User: The target is a polymerase beta nucleotidyltransferase domain-containing protein from Gammaproteobacteria, possibly just one domain of it.

Target sequence: MSATVSQQLAKFLTADPGVRLAILFGSAAGKEPLRVDSDVDIAVARAGPLGAADKLALMDALAGITGRPVDVVDLLTAGEPLRGEILTKGHRLVVRDKALLARLMSRHMCDVADFLPIRNRILEQRRRQANLPQIASTTRNPK

Starting minibinder: SPVPKELREEIKEVVEEYFDPIFKEIDENPEFFLEIRAHMPYAQLARLIKASAVRKLSKLFPSPENRDVLMEFIDEMMKILKAKREELEKLAQ

Structure prediction before any mutation:
Amino acid sequence: MSATVSQQLAKFLTADPGVRLAILFGSAAGKEPLRVDSDVDIAVARAGPLGAADKLALMDALAGITGRPVDVVDLLTAGEPLRGEILTKGHRLVVRDKALLARLMSRHMCDVADFLPIRNRILEQRRRQANLPQIASTTRNPK
Amino acid sequence: SPVPKELREEIKEVVEEYFDPIFKEIDENPEFFLEIRAHMPYAQLARLIKASAVRKLSKLFPSPENRDVLMEFIDEMMKILKAKREELEKLAQ
């Protein structure tokens, strides 16, 4: 996406004092020109969760700047892998709250380990070795 | 009593598998990791990562006998994490 449009997005979002962080991500964060049919993705963090009215108002205003549909993601509630993409590969438009940014980055580093597959694999290995009736219960669902 | 060799190897493998994505993230995103340091001392980040690993992995090996072995391998991973950070700082020069 052009540097001029990116600067306009940053100016608009900076003017909103409730915006703690704003990060351009997805294809619009790359250096390649956007395809004509591509949306623009922006992650925003405020003091609390974004309400639907807040999201719609941001989407409308930002689309007026980009000339394209804008999808707004609430950075405070984004999970992995989306949070990692935003934080590690995104283009930062507003960084008003550096402490929040560091806290989100540390959450990403703590959560990047895909613990649930490890846990499930170990529990299944132990169930198989113990020959638990749970296998029979799993196979008797509606067939 | 001592933890059996096979269980000790299981704990080691699980700890290594847990940390592998963390190490991969650092290796693949050097600027991101260095930027965390600009906002948060690395000792604080390392403590948060260690605490998260202890909390999650202790659920897989809850017996007291296994806890010392688990902590031994987690501490080895923390030494690797420290070395990776130091290596990244050299590359940023």
């Amino acid at each position: 996406m052009s540097a001029t449009v990116s600067q306009q997005l940053a100016k608009f979002l900076t003017a909103d004092p409730g915006v703690r962080l704003a990060i351009l991500f997805g294809s619009a964060a790359g250096k390649e020109p956007l395809r004509v049919d591509s949306d623009v993705d922006i992650a925003v963090a405020r003091a609390g969760p974004l309400g639907a009215a807040d999201k719609l108002a941001l989407m409308d205003a930002l689309a007026g700047i980009t000339g394209r549909p804008v999808d707004v993601v609430d950075l405070l509630t984004a999970g992995e892998p989306l949070r990692g993409e935003i934080l590690t590969k995104g283009h930062r438009l507003v960084v008003r709250d550096k402490a929040l940014l560091a806290r989100l980055m540390s959450r990403h580093m703590c959560d990047v380990a895909d613990f649930l597959p490890i846990r499930n694999r170990i529990l299944e290995q132990r169930r198989r070795q113990a020959n638990l009736p749970q296998i029979a219960s799993t196979t008797r669902n509606p067939k | 009593s001592p933890v059996p060799k096979e269980l000790r190897e299981e704990i080691k493998e699980v700890v290594e598998e847990y940390f592998d994505p963390i190490f991969k993230e650092i290796d693949e995103n050097p600027e991101f990791f260095l930027e965390i340091r600009a906002h948060m001392p690395y000792a604080q980040l390392a403590r948060l990562i260690k605490a998260s690993a202890v909390r999650k992995l202790s659920k897989l090996f809850p017996s007291p006998e296994n806890r010392d072995v688990l902590m031994e391998f987690i501490d080895e991973m923390m030494k690797i994490l420290k070395a990776k950070r130091e290596e990244l700082e050299k590359l940023a020069q």

Reply: Every structure and binding outcome here is a computed prediction, not a measurement.

User: The first round is R37L, in the binder's helix 2, where R37 has no steady contact with the target. Is it an improvement or a regression?

Reply: A large predicted regression. The model can no longer place the binder with confidence. Contacts don't explain this, though the arginine may support the binder's own fold.

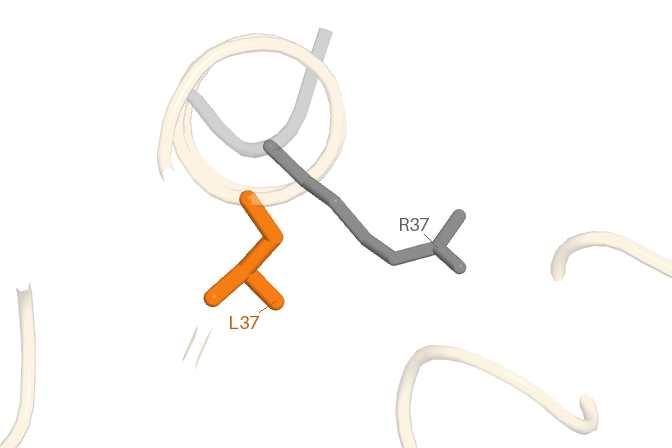
R37L, overlaid on the earlier pose, has no target residue near enough to draw; close-ups show old side chains gray, new ones orange and target residues blue. The close-ups each come from a single predicted structure, whose polar contacts are dashed; the description keeps to bonds found in a majority of the models.

User: Next is F32L+L57F. F32, in helix 2, packs against target L87, T88, M105, H108 and M109, while L57, in helix 3, grazes target F115. Does the variant retain, exceed or fall short of the starting design's binding?

Reply: It falls far short in the prediction, with no reliable binding mode. Losing such a well-connected ring is a plausible cause, but this round cannot separate the mutations.

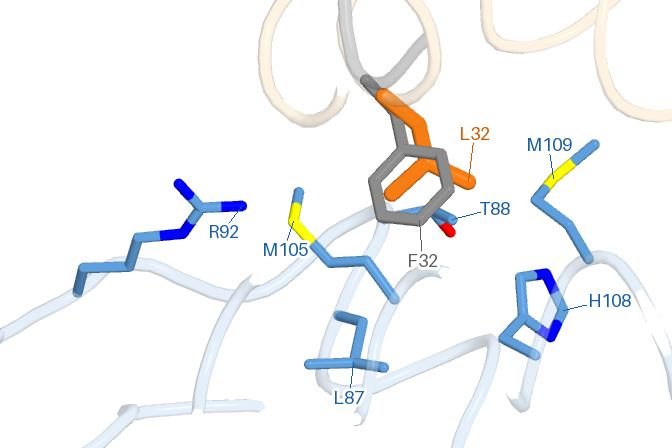
F32L is overlaid on the earlier pose near target L87, T88, R92, M105, H108 and M109.

User: Does F32L alone, replacing that same ring, strengthen or weaken the complex?

Reply: It is predicted to weaken it greatly. L32 reaches only target M105, and the binder shifts, losing the E10 salt bridge to target R126 and the packing of V14 on target I122 and E25 on target V112. Leucine seems too small to span this patch and hold the binder in position.

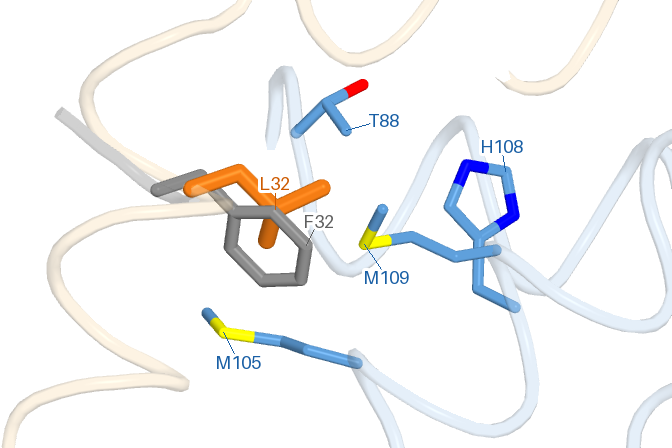
F32L is shown in overlay with target T88, M105, H108 and M109.

User: H39, in helix 2, rests against target K98, L101 and A102. Is H39A a gain or a loss?

Reply: A loss, according to the model. A39 keeps only the K98 contact, and although binder E13 gains a salt bridge to target R121, E25 leaves target V112. A methyl group probably covers too little of the surface the histidine ring occupied.

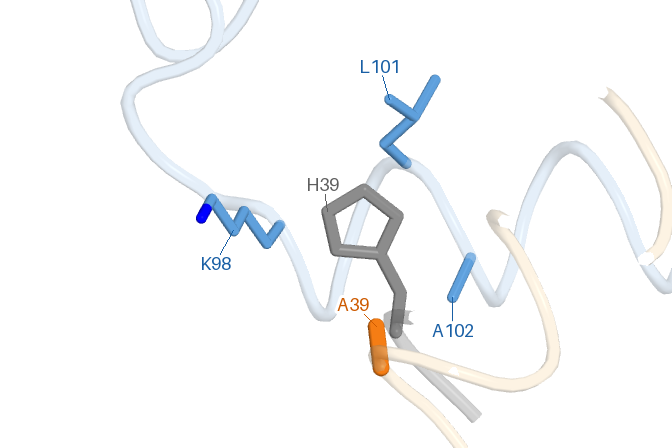
H39A is shown with target K98, L101 and A102.

User: I26, in helix 1, packs against target M109, and L48, in helix 3, brushes target S106 and C110. What would you expect I26A+L48K to do to binding?

Reply: Probably weaken it sharply. A26 has no steady target contact, K48 remains marginal, and helix 1 rearranges its contacts, with binder E10 trading target R126 for R121. Less hydrophobic cover for M109 or a charge in a partly sheltered spot could each be responsible.

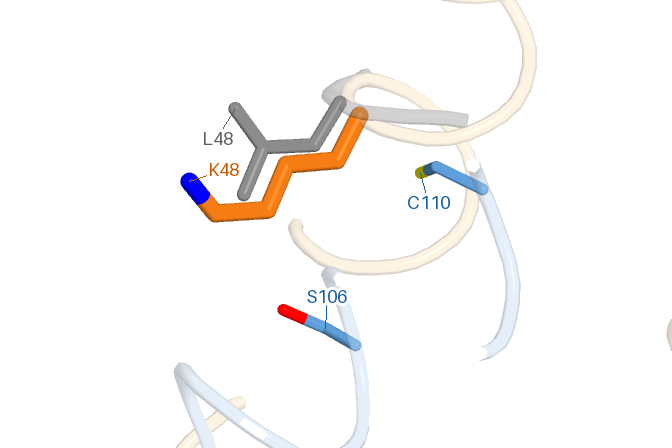
L48K is shown in overlay with target S106 and C110.

User: F32L+I49V changes the ring over target T88, M105 and H108 along with a helix 3 isoleucine touching target M109. Would the complex be more or less stable?

Reply: Far less stable, as modelled, with no dependable placement of the binder. F32L does great damage on its own, so this says little about valine at position 49.

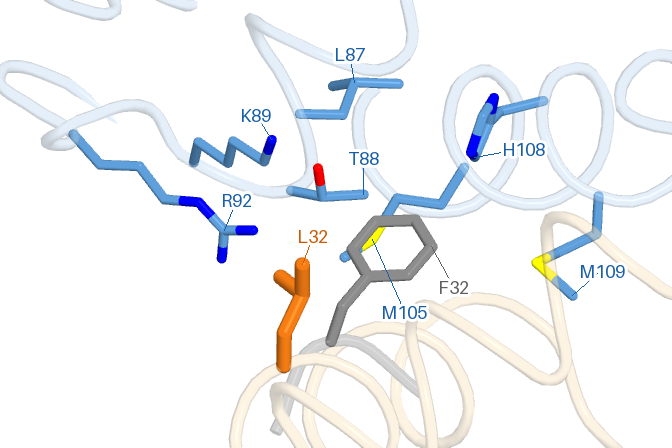
F32L is overlaid on the earlier pose near target L87, T88, K89, R92, M105, H108 and M109.

User: I22, in helix 1, lies against target V112 and A113, and I49 against target M109. Is I22K+I49M an improvement or a regression?

Reply: A severe predicted regression, again without a convincing docked position. Lysine would bring a charge to a nonpolar patch, which seems unfavorable, but the methionine could contribute too.

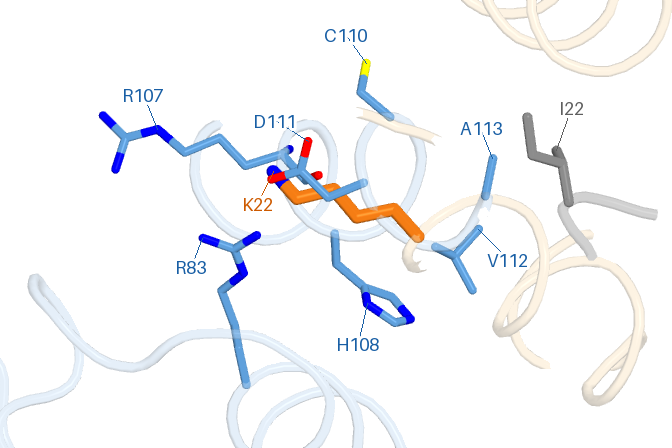
I22K is overlaid on the earlier pose near target R83, R107, H108, C110, D111, V112 and A113.

User: M40, in the loop after helix 2, touches target A102 and S106. Does M40W retain, exceed or fall short of the starting design's binding?

Reply: It is computed to fall far short, and the binder's position becomes uncertain. Flexible methionine can fit closely against these small residues, whereas a rigid indole probably lacks room.

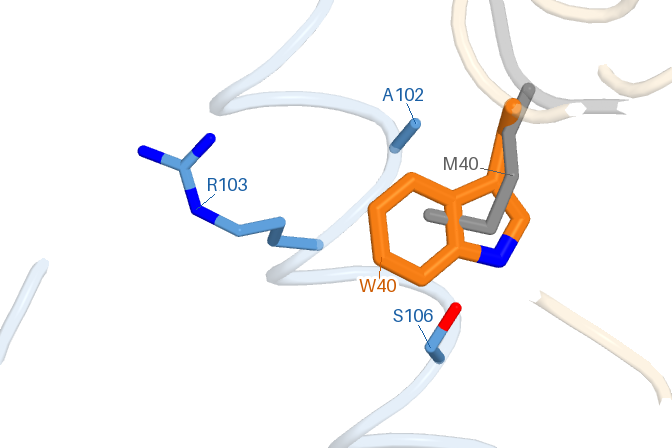
M40W is shown with target A102, R103 and S106.

User: E25, in helix 1, hydrogen-bonds to target H108 and packs against H108, M109 and V112. E35, in helix 2, forms a salt bridge with target R92 and touches M105. Does E25R+E35R strengthen or weaken the complex?

Reply: It weakens the modelled complex greatly. R25 keeps the hydrogen bond and packs against target T88, H108 and M109, but R35 puts a positive charge beside R92, and binder E10 loses target R126. Turning attraction into repulsion is the likelier culprit, though neither mutation is tested alone.

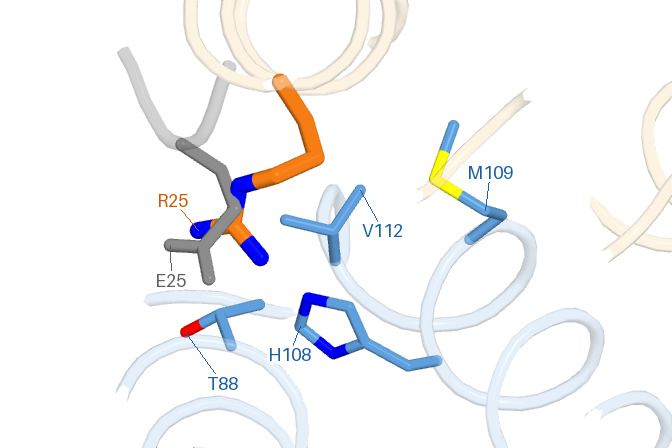
E25R is shown with target T88, H108, M109 and V112.

User: L57, in helix 3, only grazes target F115. Is L57A a gain or a loss?

Reply: A heavy predicted loss. A57 actually packs against F115, but the binder shifts, pulling E25 off target V112 and H39 off target A102. Leucine's bulk may support the helix arrangement that presents the binding face.

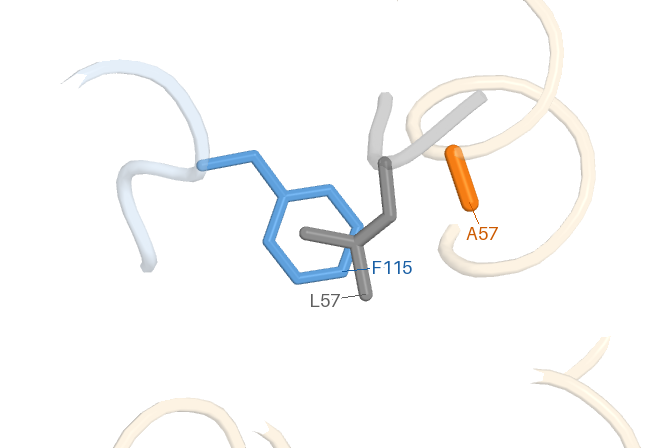
L57A is shown in overlay with target F115.

User: N29, in the loop between helices 1 and 2, touches target T88. What would you expect from N29D?

Reply: Probably much weaker binding, and the model finds no trustworthy arrangement for the complex. The shape hardly changes, so the added charge or the lost amide hydrogen-bond donor may be the problem. The T88 contact alone doesn't explain it.

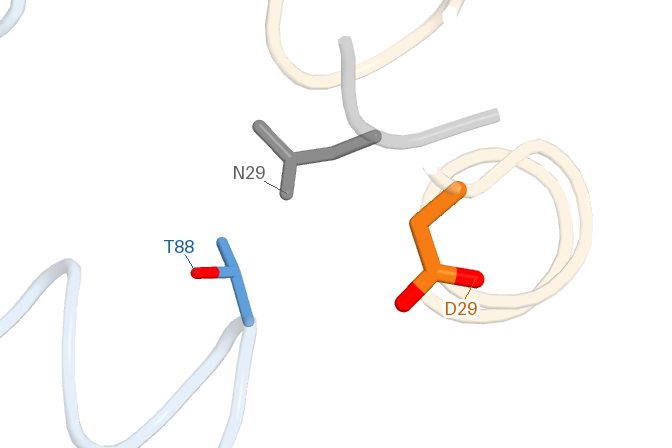
N29D is overlaid on the earlier pose near target T88.

User: Neither K59, in helix 3, nor R85, in helix 4, steadily contacts the target. Would K59I+R85K make the complex more or less stable?

Reply: More stable in the prediction, so this variant becomes the current lead. I59 packs against target F115, while K85 stays clear of the target. Binder M40 also gains target R103, and H39 loses target A102. A hydrophobic side chain beside the F115 ring is a plausible benefit, but the credit belongs to the pair.

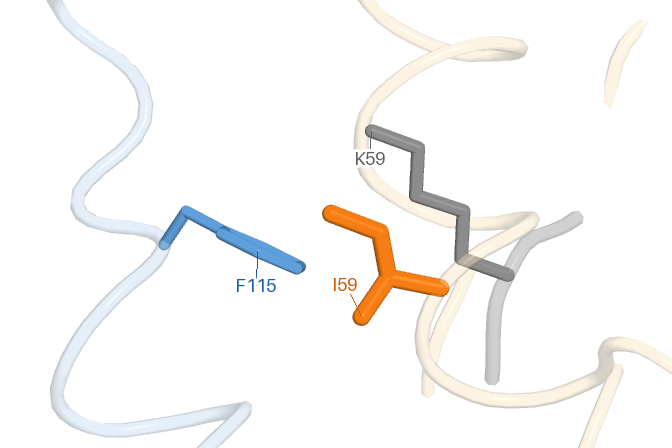
K59I is shown with target F115.

User: With those mutations carried forward, P21 in helix 1 sits against target A113. Is P21W an improvement or a regression over the current lead?

Reply: Neither; it is predicted to perform on par, so the lead stands. W21 touches target A113 and D114, but binder I22 moves from target V112 and A113 to M109, and I59 loses target F115. The site seems to accept bulk, with gains and losses cancelling.

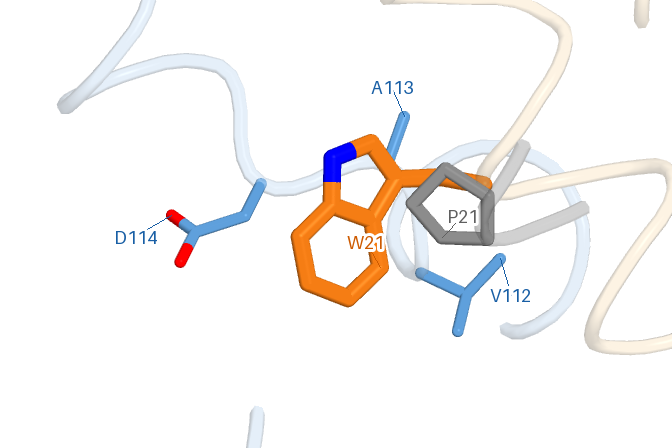
P21W is shown with target V112, A113 and D114.

User: Y18, in helix 1, packs against target A113 in the current lead. Does Y18W retain, exceed or fall short of its binding?

Reply: It falls far short in the model. W18 still touches A113, but binder I22, E25 and L45 lose target V112, M109 and S106, respectively, while other contacts form. The larger ring may disturb the neighboring fit, though the contacts don't clearly explain so large a drop.

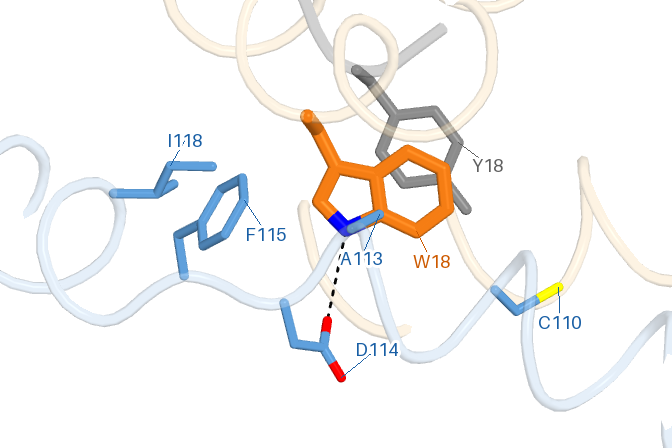
Y18W is shown with target C110, A113, D114, F115 and I118.

User: Does I22M, at the helix 1 position against target V112 and A113, strengthen or weaken the complex?

Reply: It is predicted to do neither, and the lead is unchanged. M22 turns to target M109, which binder F33 also picks up as E25 lets go. Staying hydrophobic may be enough here, consistent with the poor result for the lysine-containing pair.

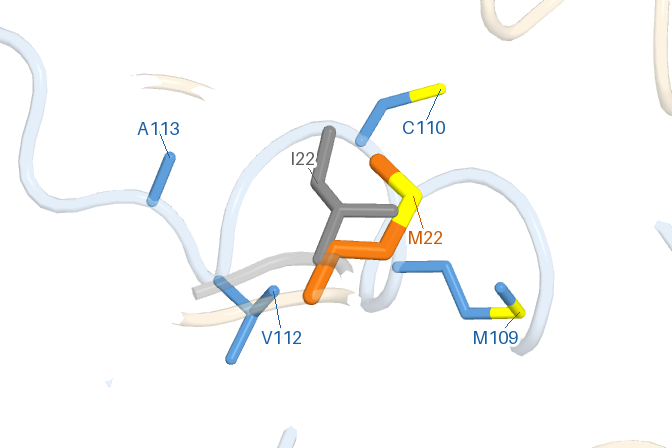
I22M is shown with target M109, C110, V112 and A113.

User: L48, in helix 3, only brushes target S106 and C110. Is L48V a gain or a loss?

Reply: A predicted loss. V48 is just as marginal, and binder P21 even gains target V112, so the contacts offer no explanation. Valine is smaller and less suited to helices, and leucine may pack the binder better than either valine or the earlier lysine.

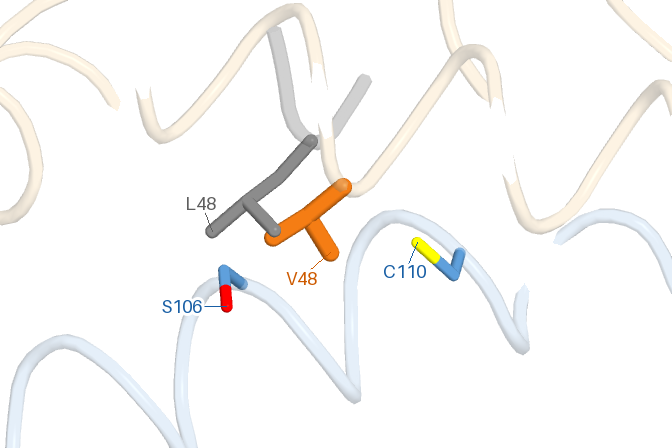
L48V is shown with target S106 and C110.

User: In the current lead, E25 in helix 1 hydrogen-bonds to target H108 and packs against M109 and V112. What would you expect E25Y to do?

Reply: Probably strengthen binding, and it joins K59I+R85K in the current lead. Y25 gives up the hydrogen bond but keeps M109 and V112. Binder F33 and I49 gain target M109, and I49 also gains C110, while F32 loses target L87 and M109 and I22 loses V112. An aromatic ring likely suits this nonpolar surface better than a charged side chain.

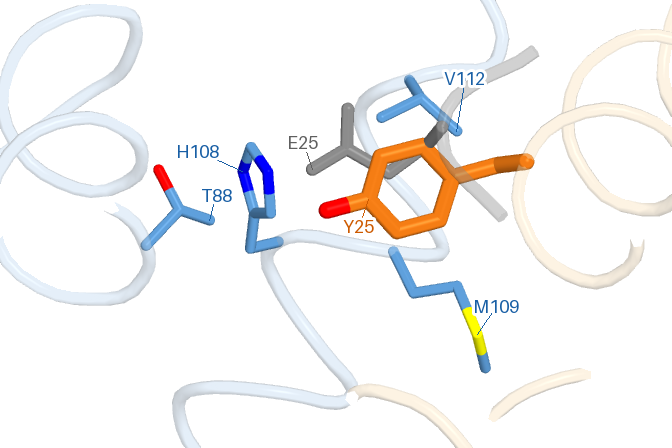
E25Y is shown with target T88, H108, M109 and V112.

User: E17, in helix 1, packs against target I118 and forms a salt bridge with R121. Would E17Y make the complex more or less stable than the current lead?

Reply: About equally stable, as computed, so it is not kept. Y17 retains I118 without the salt bridge, while binder E10 pairs with target R126 and I22 loses target A113. The R121 bridge appears dispensable.

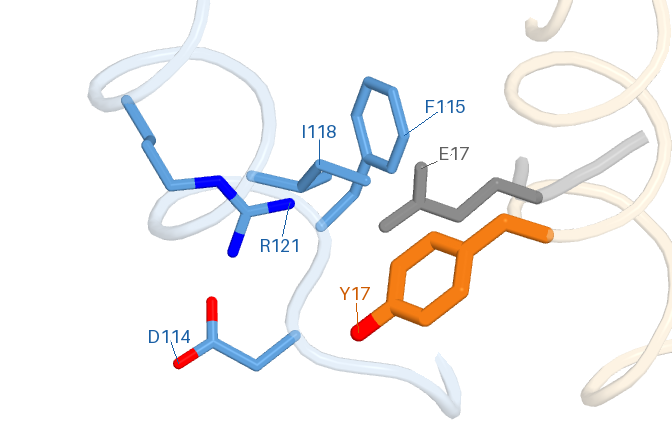
E17Y is shown with target D114, F115, I118 and R121.

User: E17R reverses the charge of that same glutamate beside target I118 and R121. Is it an improvement or a regression?

Reply: Neither; predicted binding is on par, and the lead stays. R17 sits near the like-charged R121, and binder V14, Y18 and I22 lose some packing. However, binder E10 pairs with target R126 and K56 hydrogen-bonds to the backbone of target C110. These gains may compensate, and solvent may soften the repulsion.

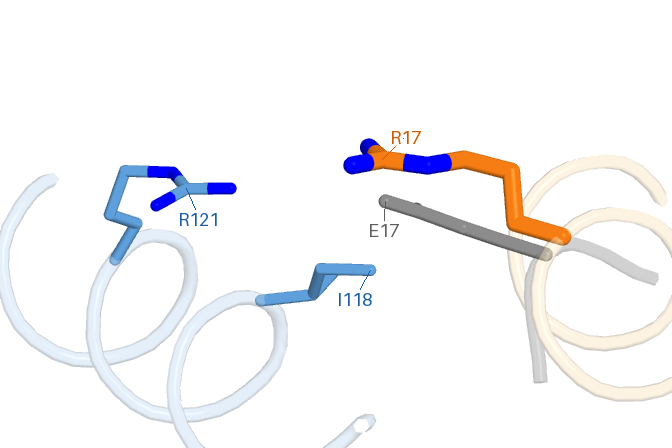
E17R is shown with target I118 and R121.

User: Which design is best overall?

Reply: The one carrying E25Y+K59I+R85K. Its predicted binding is far better than the start's, and its interface is modelled with confidence.

Final sequence: SPVPKELREEIKEVVEEYFDPIFKYIDENPEFFLEIRAHMPYAQLARLIKASAVRKLSILFPSPENRDVLMEFIDEMMKILKAKKEELEKLAQ

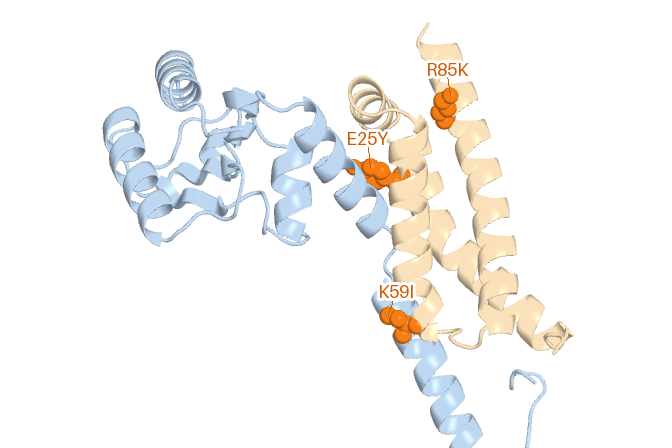
The final complex shows the target in pale blue and the binder in pale orange, with side chains that differ from the start as orange spheres.

User: What does this target want from a binder?

Reply: The predictions favor hydrophobic cover along the target surface running from M105 through M109, V112 and A113 to F115. On the binder, that means F32 against target T88, M105 and H108, tyrosine at 25, and nonpolar I26, F33, I36 and I49 around target M109. Position 22 accepts isoleucine or methionine. Y18, H39 and M40 appear to need about their present size.

Around target F115, the best design places binder Y18, K56, L57 and L60. Isoleucine at 59 is favored together with K85, although its own F115 contact is absent from the final model.

Among the charges, the predictions support keeping binder E35 opposite target R92, on the evidence of a paired mutation. K56 retains its salt bridge to target D111 but is untested. Binder positions 17 and 21 tolerate very different side chains.

They argue against shrinking F32, H39, L48 or L57, placing tryptophan at 18 or 40, putting aspartate at 29 and, less certainly, putting lysine at 22 or 48. They also favor leaving R37 in place, since a residue with little or no target contact can still matter greatly.